The target is a 4Fe-4S dicluster domain-containing protein from a Candidatus Fraserbacteria bacterium, possibly just one domain of it. The site combines loops, helices and strands, with nonpolar side chains among charged ones. The binder is a nanobody, and both chains are numbered sequentially, without an antibody numbering scheme. All structures and binding outcomes here are computed, not measured.

Target sequence: MERYPQGDWALVLESHRCKGCELCVESCPRQVLALNERDKVVIVKLEDCIFCGLCELRCPDFAIWLEKPVVLAEVAR

Starting nanobody: QVQLQESGGGLVQAGGSLRLSCAASGQTLSDYMVGWFRQAPGKEREFVALIFWSEGETYYADSVQGRFTISRDNAETTVYLQMNSLKPEDTAVYYCAAWRLDPEYGGIYELYWGQGTQVTVSS

Folding the sequences together gives this model.
Amino acid sequence: MERYPQGDWALVLESHRCKGCELCVESCPRQVLALNERDKVVIVKLEDCIFCGLCELRCPDFAIWLEKPVVLAEVAR
Amino acid sequence: QVQLQESGGGLVQAGGSLRLSCAASGQTLSDYMVGWFRQAPGKEREFVALIFWSEGETYYADSVQGRFTISRDNAETTVYLQMNSLKPEDTAVYYCAAWRLDPEYGGIYELYWGQGTQVTVSS
């Protein structure tokens, strides 16, 4: 599991679940994602992510999703 | 609970235009994204356009950029898709969807789909 924080959110990859269907890559309106040479999803342009959730919505294998950093939010309160 | 109902589909000649509507009911959409997806026979459902309801920001798939425009009417809780310069490859069932992320933990928290409306573009 790899976690990529950006602003108030994080993209999370569980690449071993990814089967290379490309649905998340094709859906991303900011072209944040690509497949690597092993046909696994990778993040290529995190700074452009708008955190719309399309990648999570489209992934049938739960290989990519969004998180909010709960620990930081709870401490701040 | 959100209910979505699409309308406005039909048969149109290539180069023509259609406007689809998605009427939402049940609750307000202030935390939602609303979007259009489409599915041609034998293909996966694909993203077309989305709007962030509160901010009004819009995003499009590359294949429709410059030809389609998504918009909203806050008073009627309705989302529109203006489709111009239609091509035969735009033929599909068009679905409206509304979804939101969990504001505390992230992730898709709610997702609702409409029933779909057929758009057929003939040459």

At the start, the nanobody's framework and CDR2 cover the target's Pro29, Ile50, Cys52 and Leu54, while CDR3 hydrogen bonds to the backbone of target Leu66 and Lys68. Each step edits the baseline, the best nanobody so far.

Step 1. What does Phe52Tyr + Pro103Val do?

Prediction: The pair scores below the baseline, which stays. In CDR2, Phe52 rests against target Ile50 and Cys52. Tyrosine keeps Ile50 and hydrogen bonds to its backbone, but loses Cys52. In CDR3, either residue at 103 only grazes target Lys68. The new bond may not repay the lost packing, though either edit could be responsible.

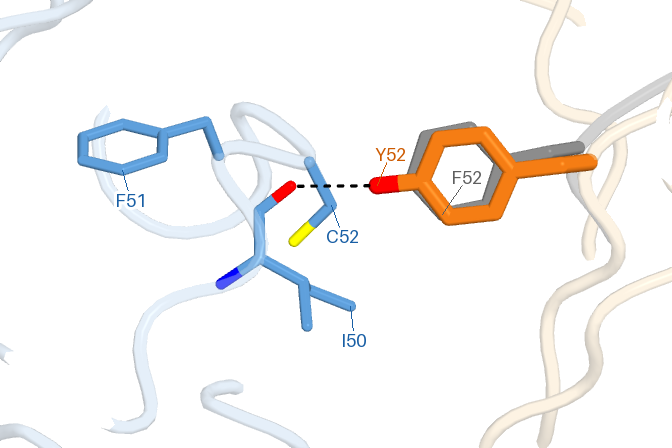
Phe52Tyr near target Ile50, Phe51 and Cys52, with the old side chain gray, the new one orange and target residues blue. Only one of the repeated predictions is pictured each time, with dashes for its possible hydrogen bonds; the discussion ignores those that don't recur across predictions.

Step 2. How does Met33Phe + Trp53Ser + Glu55Tyr fare?

Prediction: It is far inferior by the score and is dropped. Phe33 in CDR1 touches target Cys52 as methionine did, and CDR2 positions 53 and 55 have no lasting contact before or after. However, the unedited Phe52 loses target Ile50 and Cys52, suggesting that changes around it disturb its seating.

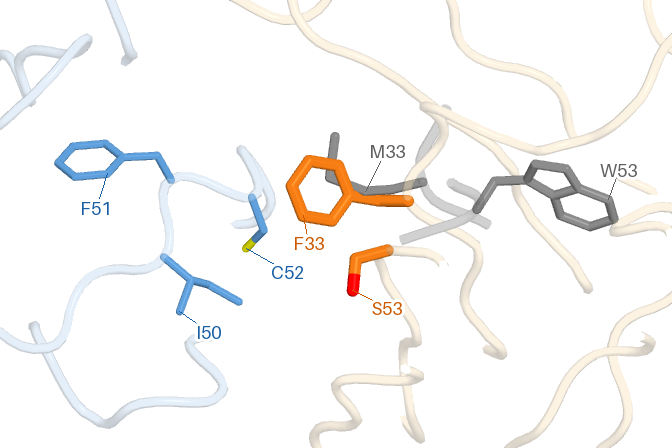
Met33Phe and Trp53Ser, with target Ile50, Phe51 and Cys52.

Step 3. What follows from Phe52Trp + Tyr59Asn + Leu101Ile?

Prediction: These edits are predicted to impair binding severely and are discarded. No reliable complex emerges, so the new contacts are unknown. Three packing residues change together: Phe52, CDR2's Tyr59 against target Pro29, Arg30 and Ile50, and CDR3's Leu101 against target Trp9. None can be blamed individually.

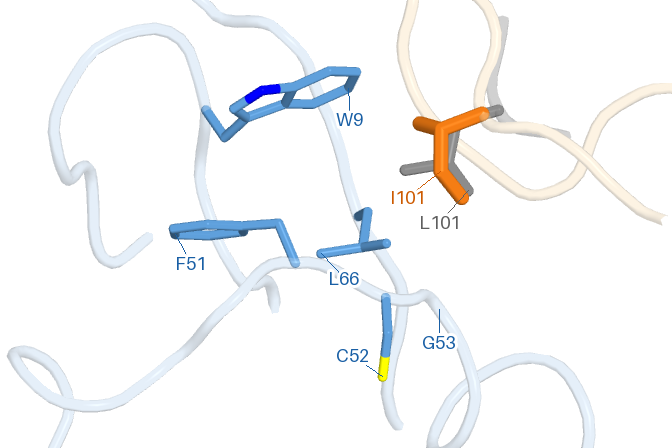
Leu101Ile, with target Trp9, Phe51, Cys52, Gly53 and Leu66.

Step 4. How does Tyr59Thr + Leu101Phe compare?

Prediction: It scores far below the baseline, again without a dependable placement, and is set aside. Threonine may be too short to cover the three target residues under Tyr59, or phenylalanine too bulky where Leu101 meets target Trp9.

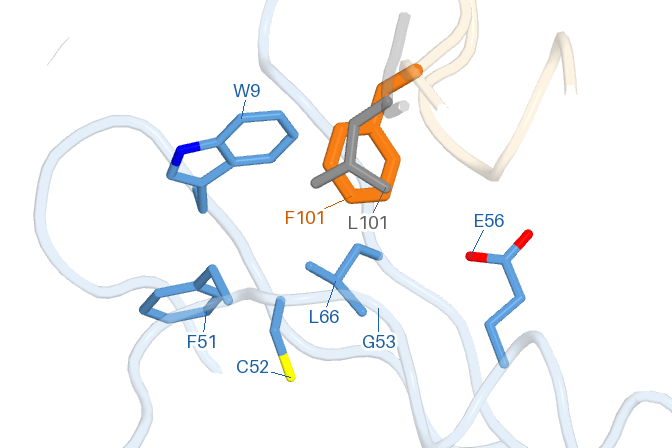
Leu101Phe, with target Trp9, Phe51, Cys52, Gly53, Glu56 and Leu66.

Step 5. What is the effect of Tyr59Val + Gly107Trp?

Prediction: The combination is predicted to be damaging and is not kept. Val59 reaches target Pro29 but no longer Arg30 or Ile50, and framework Phe47 loses target Ser27 and Pro29. In CDR3, Trp107 preserves glycine's backbone hydrogen bond with target Leu66. The thinner coverage around position 59 is a plausible cause.

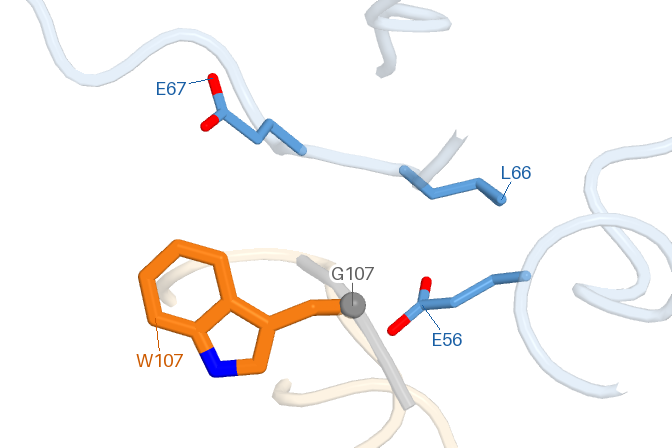
Gly107Trp, with target Glu56, Leu66 and Glu67.

Step 6. What happens with Leu50Pro + Pro103Ile + Glu104Arg?

Prediction: The set is judged severely damaging, yields no trustworthy complex and is dropped. Leu50 in CDR2 had covered target Cys52 and Leu54, whereas CDR3's Pro103 and Glu104 only brushed target Lys68. Proline could distort the strand at 50, and arginine could repel that lysine, but the causes cannot be separated.

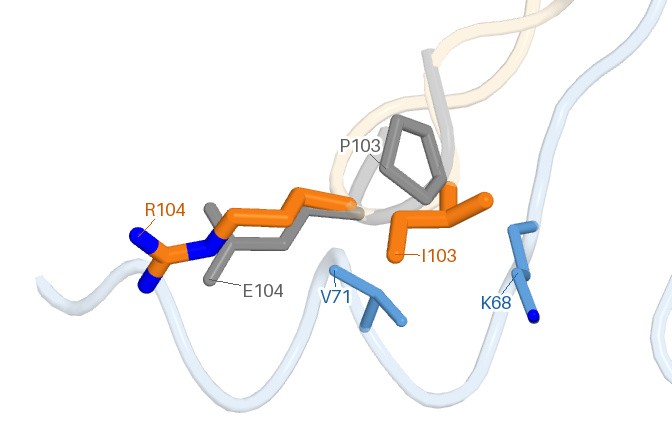
Glu104Arg and Pro103Ile, with target Lys68 and Val71.

Step 7. What does Gly107Trp do alone?

Prediction: It is predicted to improve binding and joins the baseline. The backbone bond with target Leu66 persists, and Phe47 loses target Pro29, so the contacts do not explain the gain. Replacing flexible glycine may steady the loop. The comparison also points to Tyr59Val as the liability in step 5.

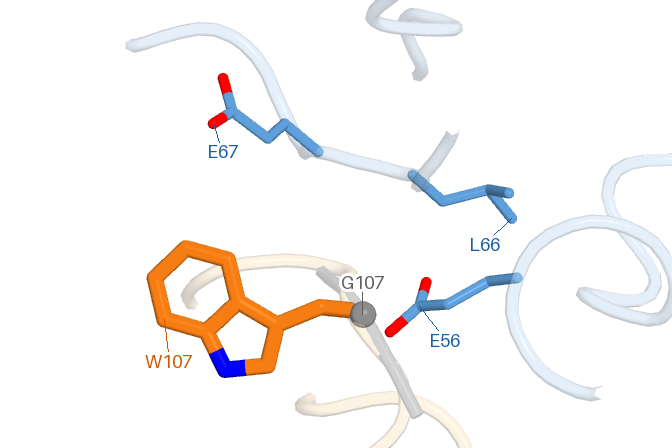
Gly107Trp, with target Glu56, Leu66 and Glu67.

Step 8. How does Phe52Ile + Ile108Met + Leu111Met perform?

Prediction: It falls far below the baseline by score and is discarded, with no credible binding arrangement. Besides Phe52's contacts, it puts two in CDR3 at risk: Ile108 lay against target Gly53, Glu56 and Leu57, with a backbone hydrogen bond to Glu56, and Leu111 against Leu57. All three replacements are nonpolar, so shape may matter as well as hydrophobicity.

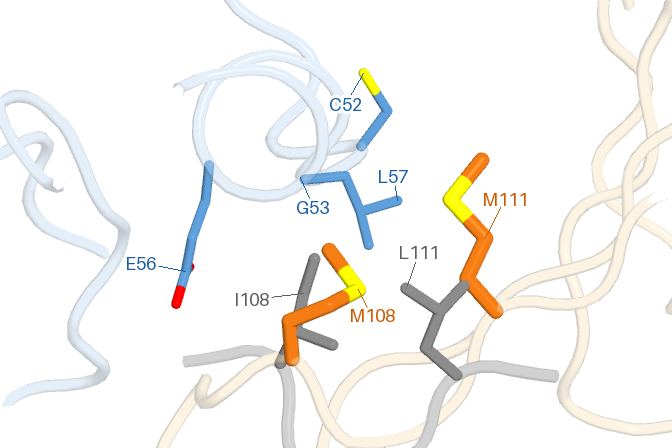
Ile108Met and Leu111Met, with target Cys52, Gly53, Glu56 and Leu57.

Step 9. What comes of Tyr59Phe + Gly106Ala?

Prediction: The pair is predicted to impair binding greatly and is not kept. Phe59 retains target Arg30 and Ile50 but loses Pro29. In CDR3, Gly106 had skimmed target Trp9 and Leu66 to Lys68, whereas alanine meets target Trp65.

The whole nanobody shifts. Leu101 trades target Trp9 for Gly53 and Leu57, and Phe47 regains target Pro29. Framework Phe37 loses target Leu57, and Leu50 loses target Leu54. Either the missing hydroxyl or the added methyl could be behind the movement.

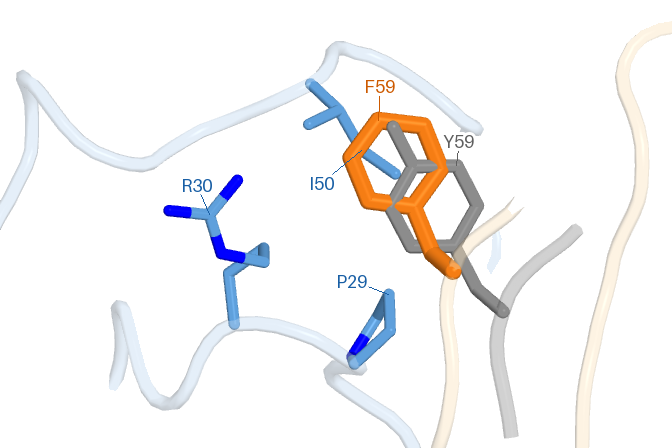
Tyr59Phe, with target Pro29, Arg30 and Ile50.

Step 10. What does Met33Asn do?

Prediction: It is inferior by the score, so methionine stays. Asparagine swaps packing against target Cys52 for a hydrogen bond to its backbone. Meanwhile Phe37, Leu50 and Phe52 lose target Leu57, Leu54 and Ile50, respectively. In this setting, the bond apparently does not make up for the lost nonpolar contact.

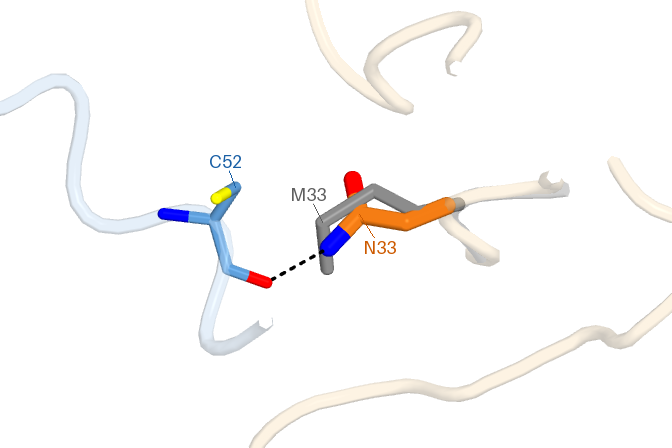
Met33Asn, with target Cys52.

Step 11. How does Glu104Tyr + Tyr109Asp fare?

Prediction: The pair is predicted to be advantageous, and both edits enter the baseline. Where glutamate merely grazed target Lys68, Tyr104 lies against target Val70 and hydrogen bonds to Glu74. A ring tipped with a hydroxyl suits such a mixed surface. CDR3 position 109 has no persistent contact either way, making Tyr104 the likelier contributor, though it is not tested alone.

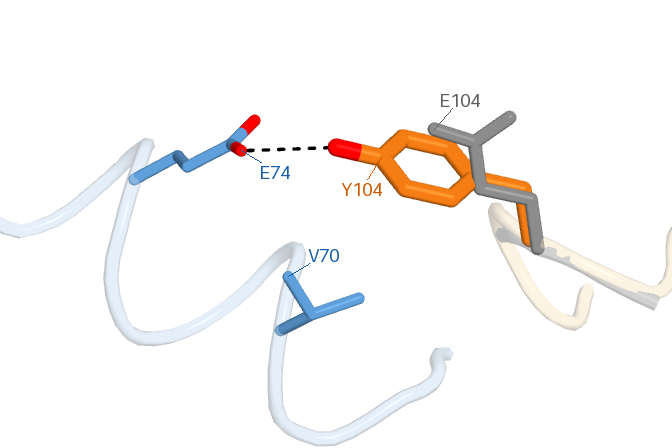
Glu104Tyr, with target Val70 and Glu74.

Step 12. What follows from Tyr59Leu + Pro103Gln + Gly106Lys?

Prediction: The score puts this set far below the baseline, and it is dropped. No reliable complex is available to inspect. Leucine removes the ring over target Pro29, Arg30 and Ile50, glutamine loosens the loop near target Lys68, and lysine may crowd the space beside target Trp9 and Leu66. Any of these could contribute.

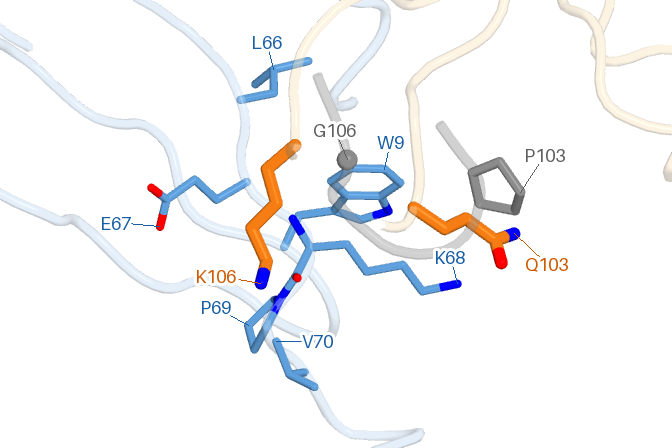
Gly106Lys and Pro103Gln, with target Trp9 and Leu66 through Val70.

Step 13. What is the effect of Met33Asn + Phe52Met + Leu111Ala?

Prediction: The trio is superior by the score and becomes the baseline. Asn33 again replaces packing with a hydrogen bond to the backbone of target Cys52. Met52 keeps that cysteine but gives up target Ile50, and Ala111 retains only a faint touch on target Leu57. Phe37 gains target Arg58, while Leu50 loses target Leu54.

Met33Asn scored lower alone in step 10, so its value may depend on its surroundings, or the other edits may outweigh its cost. The contacts do not settle this.

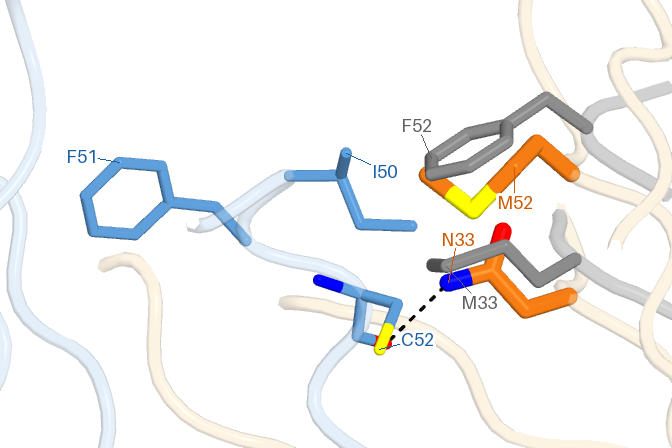
Phe52Met and Met33Asn, with target Ile50, Phe51 and Cys52.

Step 14. What happens with Trp107Gly?

Prediction: The reversal is predicted to impair binding, so tryptophan stays. In this baseline, its ring rests against target Glu67 and Leu72. Glycine keeps the backbone bond with target Leu66 but loses both contacts, supporting a role for the side chain itself.

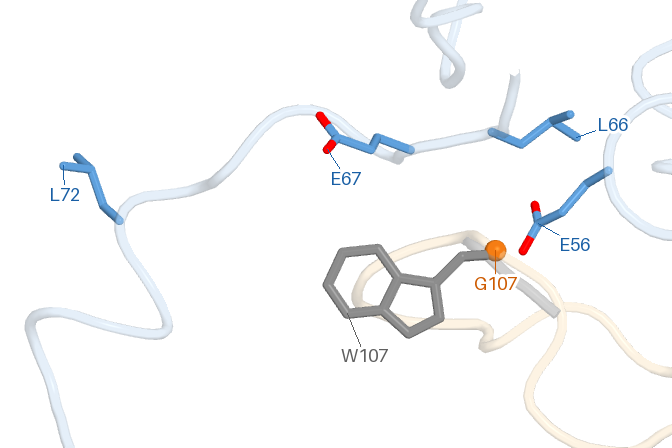
Trp107Gly, with target Glu56, Leu66, Glu67 and Leu72.

Step 15. How does Glu57Pro + Trp107Gly + Ile108Val compare?

Prediction: It scores far below the baseline and is discarded. Gly107 again loses target Glu67 and Leu72. Val108 keeps both the packing and the backbone bond with target Glu56, but exchanges target Leu57 for Gly53. CDR2 position 57 has no lasting contact as either residue. The larger drop than in step 14 suggests an added cost from the shorter valine, the rigid proline or both.

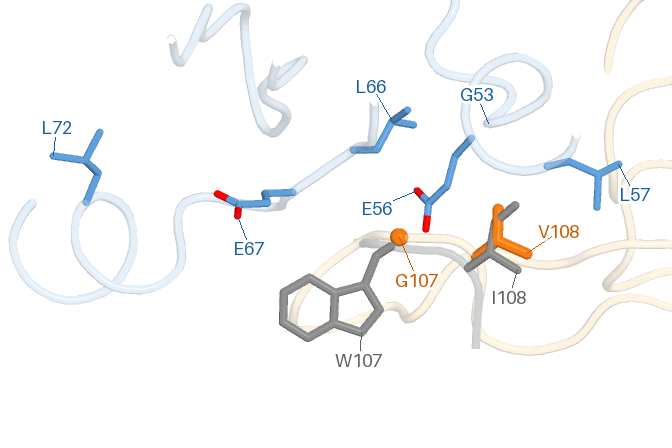
Ile108Val and Trp107Gly, with target Gly53, Glu56, Leu57, Leu66, Glu67 and Leu72.

Step 16. What does Pro103Leu + Gly106Ala do?

Prediction: The pair is judged severely damaging and is not kept. Leu103 preserves the backbone hydrogen bond that Pro103 now makes to target Lys68. Ala106 presses against target Trp9, Leu66 and Glu67, which glycine only skimmed. The extra contact does not explain the decline, but the loop may need proline's rigidity or glycine's unusual backbone angles.

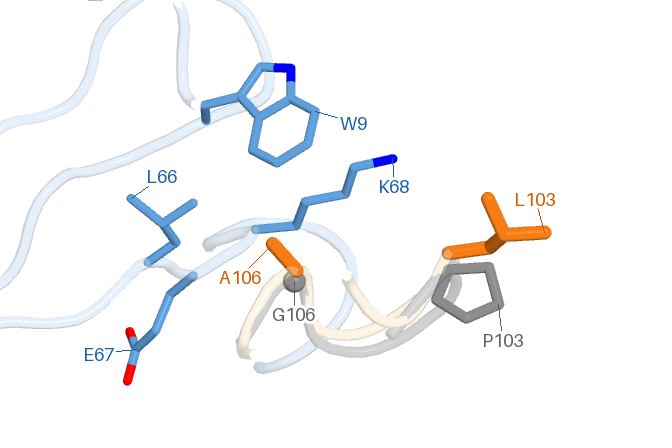
Gly106Ala and Pro103Leu, with target Trp9, Leu66, Glu67 and Lys68.

The best design is the baseline from step 13, carrying Met33Asn + Phe52Met + Glu104Tyr + Gly107Trp + Tyr109Asp + Leu111Ala. It scores far above the start, and its interface is predicted with confidence.

Final nanobody: QVQLQESGGGLVQAGGSLRLSCAASGQTLSDYNVGWFRQAPGKEREFVALIMWSEGETYYADSVQGRFTISRDNAETTVYLQMNSLKPEDTAVYYCAAWRLDPYYGWIDEAYWGQGTQVTVSS

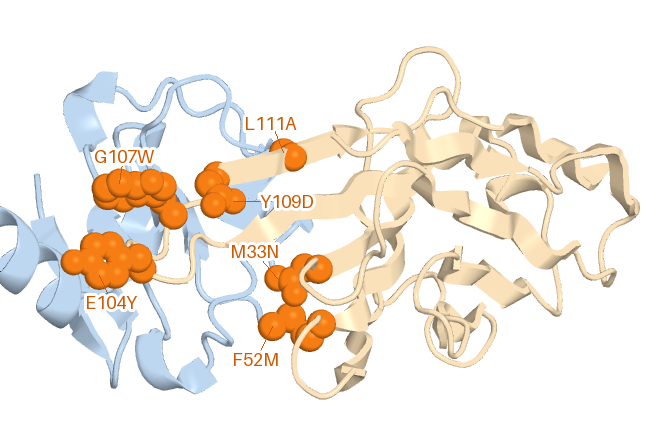
The whole final complex, with the target pale blue, the nanobody pale orange and side chains that differ from the start as orange spheres.

For this target, the predictions favor nonpolar coverage of its Cys52, Leu54 and Leu57, supplied by the nanobody's Phe37, Phe47, Leu50, Met52, Trp99 and Ile108. Trp99 and Asn33 add hydrogen bonds to the backbone of target Cys52, although Asn33 is favored only alongside Met52 and Ala111. Tyrosine at 59 is preferred over target Pro29, Arg30 and Ile50, and Leu101 covers target Trp9.

In CDR3, the favored design bonds through its backbone to target Glu56, Leu66 and Lys68 and lays aromatic side chains alongside. Trp107, the best supported single edit, meets target Glu67 and Leu72, while Tyr104 ends up against target Val71 and Val75.

The predictions argue against replacing Tyr59, Leu101, Pro103, Gly106 or Ile108, though these were changed only in combination with other edits. They also caution against counting on a new hydrogen bond when it costs the packing around it.